# Mutational analysis of an antibody Fv against PDCD5

The target was DNA-binding TFAR19-related protein (PDCD5) from the TACK group.

Target sequence: MSYPNSDDENNISQEKNSELKAQKEQMLKQLLSPDARSRLNNIRMVKPDLANLVETYLVNLAAQGKMSGQISDEQLKQILLSIQQPKRDFKINRV

Starting Fv, numbered sequentially along each chain: VH: EVQLVESGGGLVQPGGSLRLSCAASGFTISSYVMHWVRQSPGKGLEWVARINPSRSVTRYADSVKGRFTISADTSKNTAYLQMNSLRAEDTAIYYCSRANVNLIMAFDYWGQGTLVTVSS VL: DIQMTQSPILLSASVGDRVTITCRASQDIMFNLAWYQQRTNGSPRLLIYSHSNLYSGVPSRFSGSRSGTDFTLTISSLQPEDEADYYCQQSFSSHDTFGAGTKVEIK

Predicted starting complex, target first:
Amino acid sequence: MSYPNSDDENNISQEKNSELKAQKEQMLKQLLSPDARSRLNNIRMVKPDLANLVETYLVNLAAQGKMSGQISDEQLKQILLSIQQPKRDFKINRV
Amino acid sequence: EVQLVESGGGLVQPGGSLRLSCAASGFTISSYVMHWVRQSPGKGLEWVARINPSRSVTRYADSVKGRFTISADTSKNTAYLQMNSLRAEDTAIYYCSRANVNLIMAFDYWGQGTLVTVSS
Amino acid sequence: DIQMTQSPILLSASVGDRVTITCRASQDIMFNLAWYQQRTNGSPRLLIYSHSNLYSGVPSRFSGSRSGTDFTLTISSLQPEDEADYYCQQSFSSHDTFGAGTKVEIK
Repeated sequence: MSYPNSDDENNISQEKNSELKAQKEQMLKQLLSPDARSRLNNIRMVKPDLANLVETYLVNLAAQGKMSGQISDEQLKQILLSIQQPKRDFKINRV
Repeated sequence: EVQLVESGGGLVQPGGSLRLSCAASGFTISSYVMHWVRQSPGKGLEWVARINPSRSVTRYADSVKGRFTISADTSKNTAYLQMNSLRAEDTAIYYCSRANVNLIMAFDYWGQGTLVTVSS
Repeated sequence: DIQMTQSPILLSASVGDRVTITCRASQDIMFNLAWYQQRTNGSPRLLIYSHSNLYSGVPSRFSGSRSGTDFTLTISSLQPEDEADYYCQQSFSSHDTFGAGTKVEIK
């Protein structure tokens, strides 16, 4: 229980955020295989925005009732590649 | 090996009811999200409902909410669609399908469909 | 709901032709697009998932691509057995939606 701010309103907000974060992490544990979770944790250390995007995506799919079972490490790699896929360039002067 | 077989379609008058069944083999439905999708000459493919049996979650298209109920009996490996208060616009071929999380929720297997005709 | 606008509605081509079918989403769906084939009197069959991934057992002449909200299914060399209806489907939002379909005919 780490609360860097001593403001009572901030302490209440951090406690609500900590509960939401714990709920999200429990959902992610259900959604990702152990190897996939390890890969995502490693990505978080280097590219935290990408990790957050994947987590938000997976949590939203779960809330929609679209997730059954766990995403494997191989599928997480495919999701990461799909999210990072460079925008296709239109080459008007080429065939 | 993986098969989905729909049954229970037929001719029914407006306001009537039907119950569709989707018998699954070659996999366990509790490990997947099961869907109903219908196809009509005027509207093409329309998603109807889904059930995630492992999380006890159901979702419905607005056009059927309140009238249709999707359910699953995991001991029979069968999904169901209870259709009440049927309307002419519900006339369609009804497919069940399975969504695969490892295919980014794509529907990798579909049944052969069962025809529902709602006519007076 | 997210509208999926598919074009063309009808495409007539010869065996060996390169065929392109497009699908536009009314809003961002990221990579959440699949392509299905439906032959006459048949059920839909998955071809492409996650906009560009080829499903197991689908011939390599099928491919998919994405540019923003525009998605493309390409058949590099049309075969007689490719005569069918083709549908795109988004699975991003809570209500899955399909394109209206493209009928591909062999002339």

All structures and binding effects described here were predicted by computation, and none was measured.

1. When VH p.Tyr32Phe, VH p.Leu103Thr and VL p.Phe31Ser were introduced, the predicted complex was weaker. VL Phe31 had packed against target Tyr57, Ile79, Ser82 and Ile83, whereas serine made no stable contact, nor did VH Thr103. The Fv bound differently, with VH Phe32 against target Met27 and Ala63. Lost aromatic packing was a plausible cause, although it was not isolated. The starting Fv remained the parent sequence.

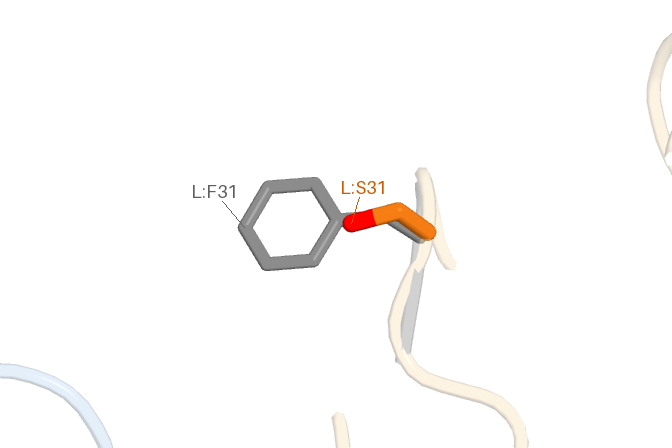
VL p.Phe31Ser is shown with the old side chain gray and the new orange; target residues, elsewhere blue, are too distant to appear. Each close-up shows one of several predicted models, with close polar atoms joined by dashes; the discussion ignores those that don't recur across predictions.

2. With VH p.Met105Tyr and VL p.Phe31Asn, the predicted affinity fell sharply. VH Met105 had rested against target Lys66, and VL Phe31 against a largely hydrophobic helical patch. The candidate could not be placed reliably, so its new contacts were unknown.

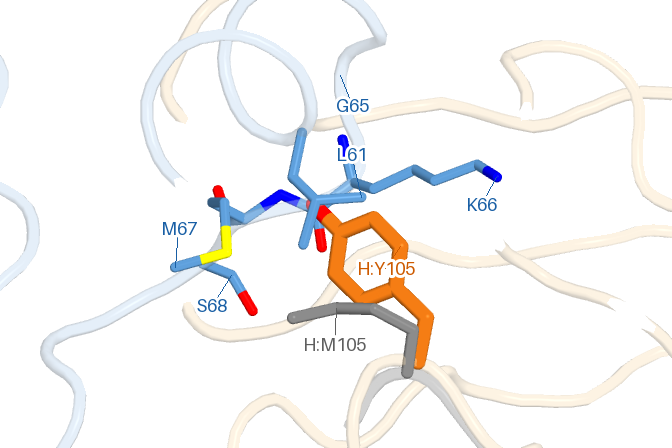
VH p.Met105Tyr is overlaid on the parent complex near target Leu61, Lys66 and Met67.

3. Once VH p.Arg55Gly, VL p.Phe31Gln and VL p.Phe92His were introduced, the modelled interaction weakened greatly, leaving no dependable binding mode. VH Arg55 had only grazed the target, and VL Phe92 had hydrogen-bonded to target Gln64 through its backbone. Suspicion again fell on the loss of VL Phe31, without proof.

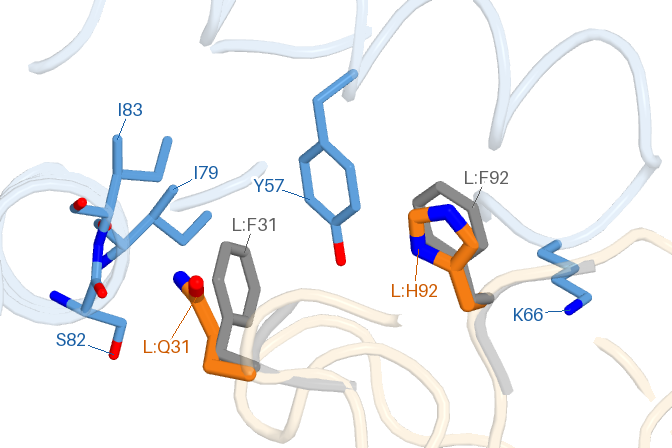
VL p.Phe31Gln and p.Phe92His are overlaid on the parent complex near target Tyr57, Lys66 and Ile83.

4. When VH p.Tyr32Thr was introduced, the predicted complex was about as tight as before. A glancing contact with target Ser68 became a backbone hydrogen bond, and VH Asn52 engaged target Gly65. However, VL Phe92 lost its bond to target Gln64, perhaps offsetting these gains. The mutation was not retained.

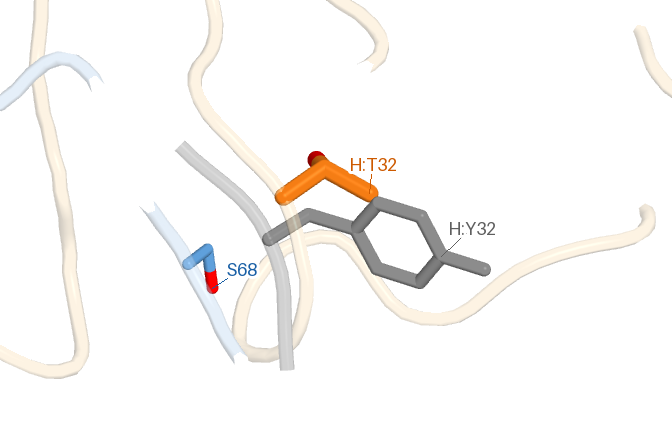
VH p.Tyr32Thr is shown beside target Ser68.

5. With VL p.Tyr49Ala and VL p.Ser91Gln, the computed affinity stayed roughly where it was, and neither was kept. Framework position 49 made no lasting target contact in either form. Position 91 preserved its hydrogen bond to target Lys66, presumably because that bond used the binder's backbone.

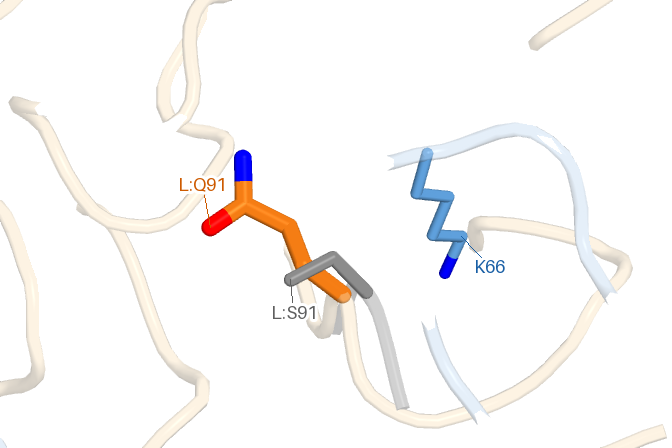
VL p.Ser91Gln is shown beside target Lys66.

6. Once VH p.Arg55Lys was introduced, the predicted interaction persisted essentially unaltered. Arginine had brushed target Gln30, Leu31 and Met67, and lysine brushed only Gln30. This peripheral, charge-conserving exchange was not carried forward.

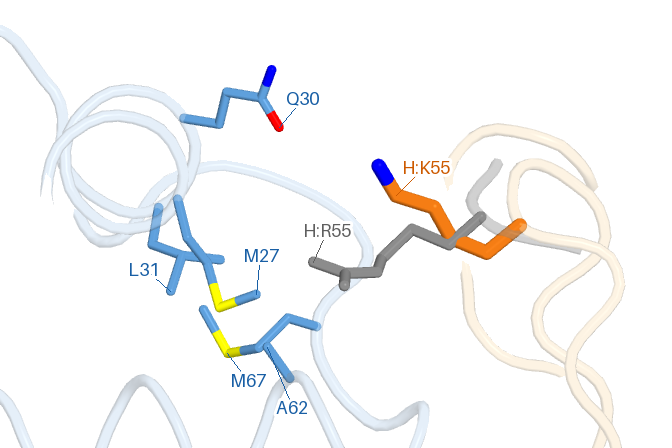
VH p.Arg55Lys is shown near target Gln30, Leu31 and Met67.

7. When VH p.Val33Arg and VL p.Phe31Val were introduced, the predicted complex was much weaker and its geometry uncertain. VH Val33 had lain against target Lys66, where arginine could cause crowding and charge repulsion. Removal of the VL Phe31 ring could equally have been responsible.

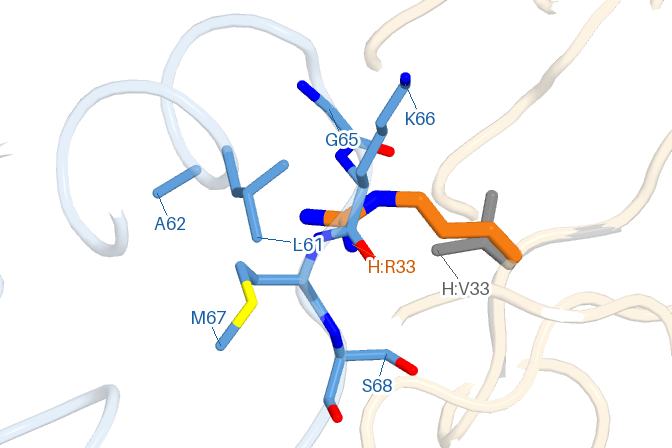
VH p.Val33Arg is overlaid on the parent complex near target Gly65, Lys66 and Met67.

8. With VH p.Val33Ser, VH p.Val101Trp and VL p.Tyr49Asn, the expected affinity hardly moved. VH Ser33 still touched target Lys66 and added a hydrogen bond to the Gly65 backbone. VH position 101 exchanged target Met67 for Ile71 and Gln75, while VL position 49 remained unengaged. Backbone hydrogen bonds to target Gln64, Ser68 and Gln75 were lost elsewhere, suggesting an even trade. The parent sequence stood.

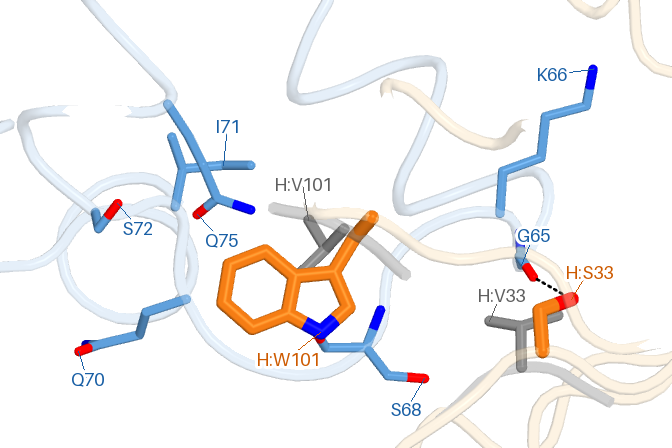
VH p.Val101Trp and p.Val33Ser are shown with target Gly65, Lys66, Ile71 and Gln75.

9. Once VH p.Met105Trp was introduced, the modelled interaction weakened. Methionine had contacted target Lys66, whereas tryptophan lay against Leu61 and Met67. The Fv shifted, losing hydrogen bonds to target Ser68 and Gln75 and the packing of VH Val101 against target Met67. The rigid indole apparently fitted only at its neighbours' expense.

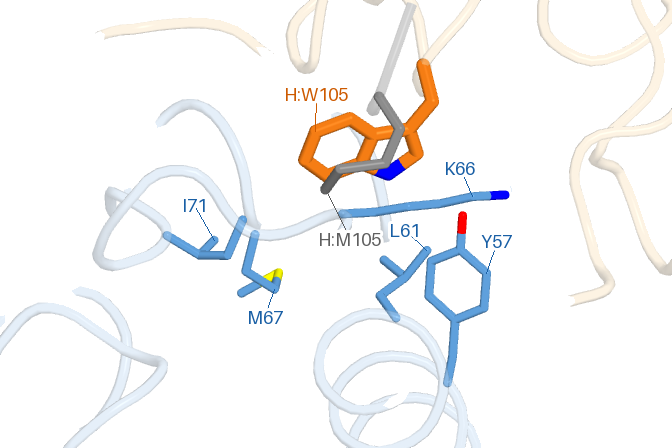
VH p.Met105Trp is shown among target Tyr57, Leu61, Lys66 and Met67.

10. With VH p.Met105Arg, the predicted affinity fell steeply, and no credible arrangement emerged. Arginine is flexible, like methionine, but would bring a positive charge to a partly hydrophobic site beside target Lys66, which probably explained the loss.

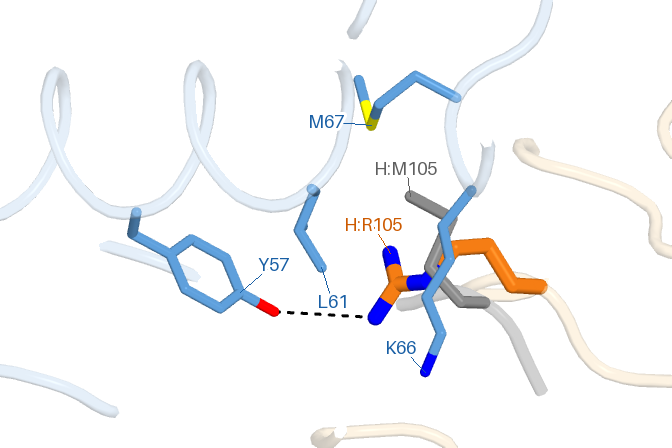
VH p.Met105Arg is shown with target Tyr57, Leu61, Lys66 and Met67.

11. Once VH p.Val101Ile and VL p.Ser91Tyr were introduced, the predicted interaction strengthened. The larger VH Ile101 kept valine's contact with target Met67 and also reached Gly69 and Ile71. VL Tyr91 preserved the backbone bond to target Lys66, while VH Asn102 lost its backbone bond to target Gln75. Broader packing may have helped, but neither mutation was tested alone. This candidate became the parent sequence.

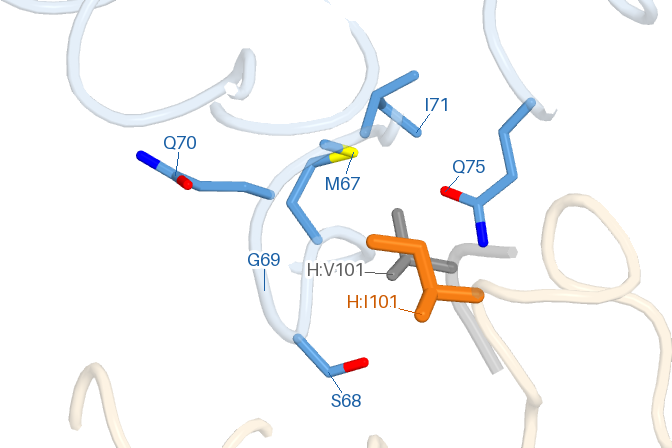
VH p.Val101Ile is shown with target Met67, Gly69 and Ile71.

12. When VH p.Val57Gln, VH p.Ile101Val and VL p.Phe31Tyr were introduced, the computed complex was far weaker and had no reliable structure. The original residues had packed against target Gly65, the Met67 loop and the Tyr57 patch, respectively. Added polarity or reduced packing could have contributed, but the effects were inseparable.

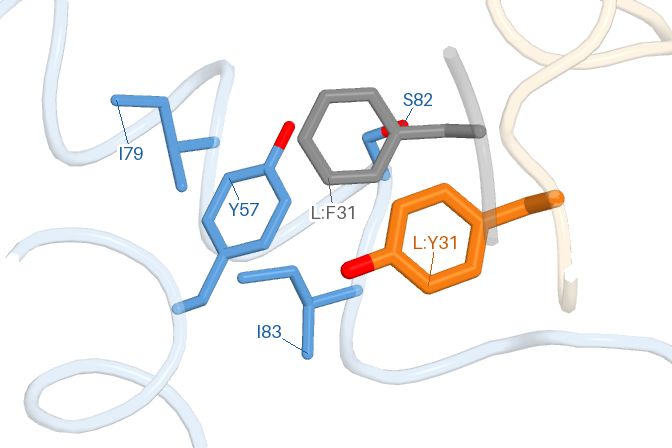
VL p.Phe31Tyr is shown with target Tyr57, Ile79, Ser82 and Ile83.

13. With VH p.Asn102Ile, the predicted affinity dropped markedly. Asparagine had hydrogen-bonded to target Gln75, and a bulky hydrocarbon may have suited that polar neighbourhood poorly. No trustworthy model of the new contacts was available to confirm this.

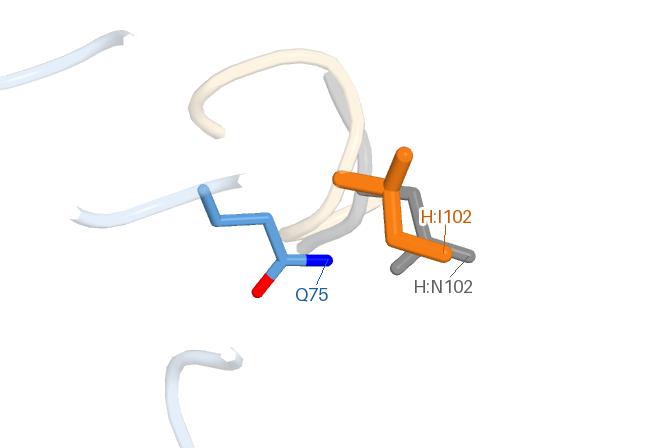
VH p.Asn102Ile is overlaid on the parent complex beside target Gln75.

14. Once VL p.Ser94Pro was introduced, the modelled interaction was much the same. Both residues rested against target Gln64, suggesting that CDR-L3 tolerated proline's constrained backbone here. The mutation was not retained.

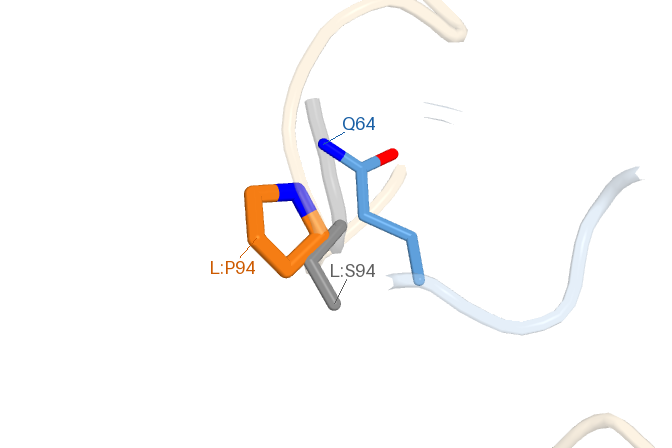
VL p.Ser94Pro is shown beside target Gln64.

15. When VH p.Asn102Ala, VL p.His51Tyr and VL p.Ser94Asp were introduced, the predicted complex was tighter. VH Ala102 gave up the hydrogen bond to target Gln75, only skimming that residue and Gln78, so the bond appeared dispensable. VL Tyr51 lightly touched target Ser82 and Pro86, where the parent's histidine had no persistent contact, and VL Asp94 stayed against target Gln64. VH Asn52 gained a bond to the target Gly65 backbone. These contacts did not clearly explain the gain, and all three mutations entered the parent sequence.

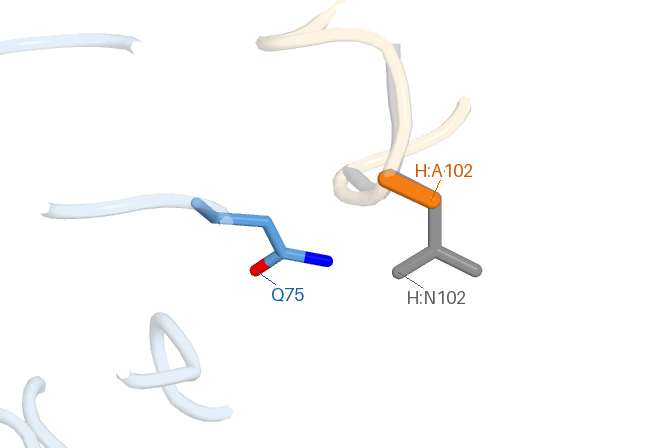
VH p.Asn102Ala is shown beside target Gln75.

16. With the reversion VL p.Tyr91Ser, the predicted affinity rose. Serine barely reached target Lys66, losing the backbone hydrogen bond, but the Fv shifted. VH Asn52 and Ser54 engaged target Ser68, and the VH Ile101 backbone bonded to target Tyr57, while some contacts with target Ala63, Gln64 and Gly69 disappeared. The smaller side chain seemingly allowed a better overall fit. This candidate became the parent sequence.

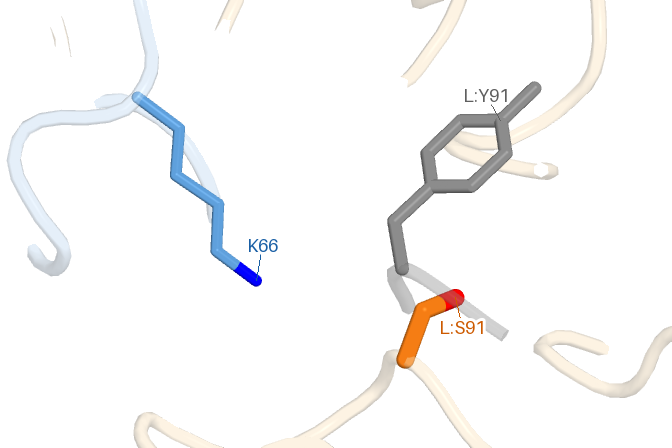
VL p.Tyr91Ser is shown beside target Lys66.

17. Once VH p.Ser54Gly, VH p.Ile101Val and VH p.Ala102Thr were introduced, the computed interaction remained comparable. VH Gly54 lost contact with target Ser68, and VH Val101 held target Tyr57 but exchanged Leu61 and Met67 for Ile71. VH Thr102 kept alanine's backbone bond to target Ser82 and added packing against Gln75, Gln78 and Ile79, possibly compensating. None was retained.

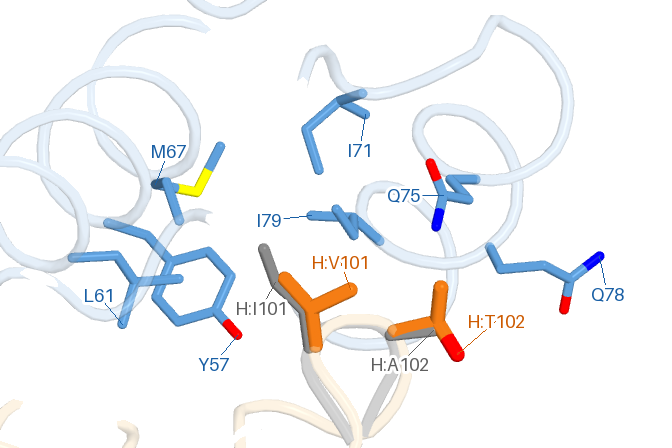
VH p.Ile101Val and p.Ala102Thr are shown with target Tyr57, Ile71, Gln75 and Ile79.

Candidate 16 was the best overall and was predicted to bind far better than the starting Fv, with a confidently modelled interface. It carried VH p.Val101Ile, VH p.Asn102Ala, VL p.His51Tyr and VL p.Ser94Asp.

Final sequence: VH: EVQLVESGGGLVQPGGSLRLSCAASGFTISSYVMHWVRQSPGKGLEWVARINPSRSVTRYADSVKGRFTISADTSKNTAYLQMNSLRAEDTAIYYCSRANIALIMAFDYWGQGTLVTVSS VL: DIQMTQSPILLSASVGDRVTITCRASQDIMFNLAWYQQRTNGSPRLLIYSYSNLYSGVPSRFSGSRSGTDFTLTISSLQPEDEADYYCQQSFSDHDTFGAGTKVEIK

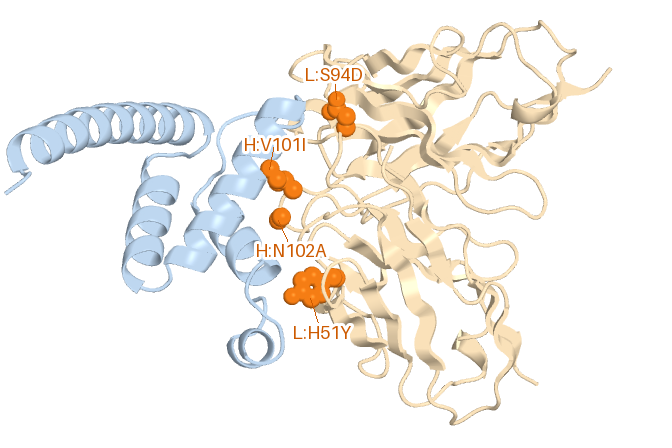
The final complex is shown with the target pale blue, the binder pale orange and the mutated side chains as orange spheres.

The predictions favored hydrophobic coverage of the target helices. VL Phe31 covered target Leu53, Tyr57 and Ile83, and VH Ile101, Ile104 and Met105 converged on the same tyrosine. An aliphatic residue suited VH position 101, and flexible, uncharged methionine suited VH 105. Along target Gln64 to Ser68, polar VH Arg50, Asn52 and Arg55 supplied hydrogen bonds, largely to the backbone, while VH Val33 and Val57 supplied compact packing. Small residues suited VH 102 and, in the final background, VL 91.

The predictions disfavored large aromatics or positive charge at VH 105, and isoleucine at VH 102. Every candidate that replaced VL Phe31 also fared worse, so phenylalanine remained the prudent choice there, although it was never changed alone.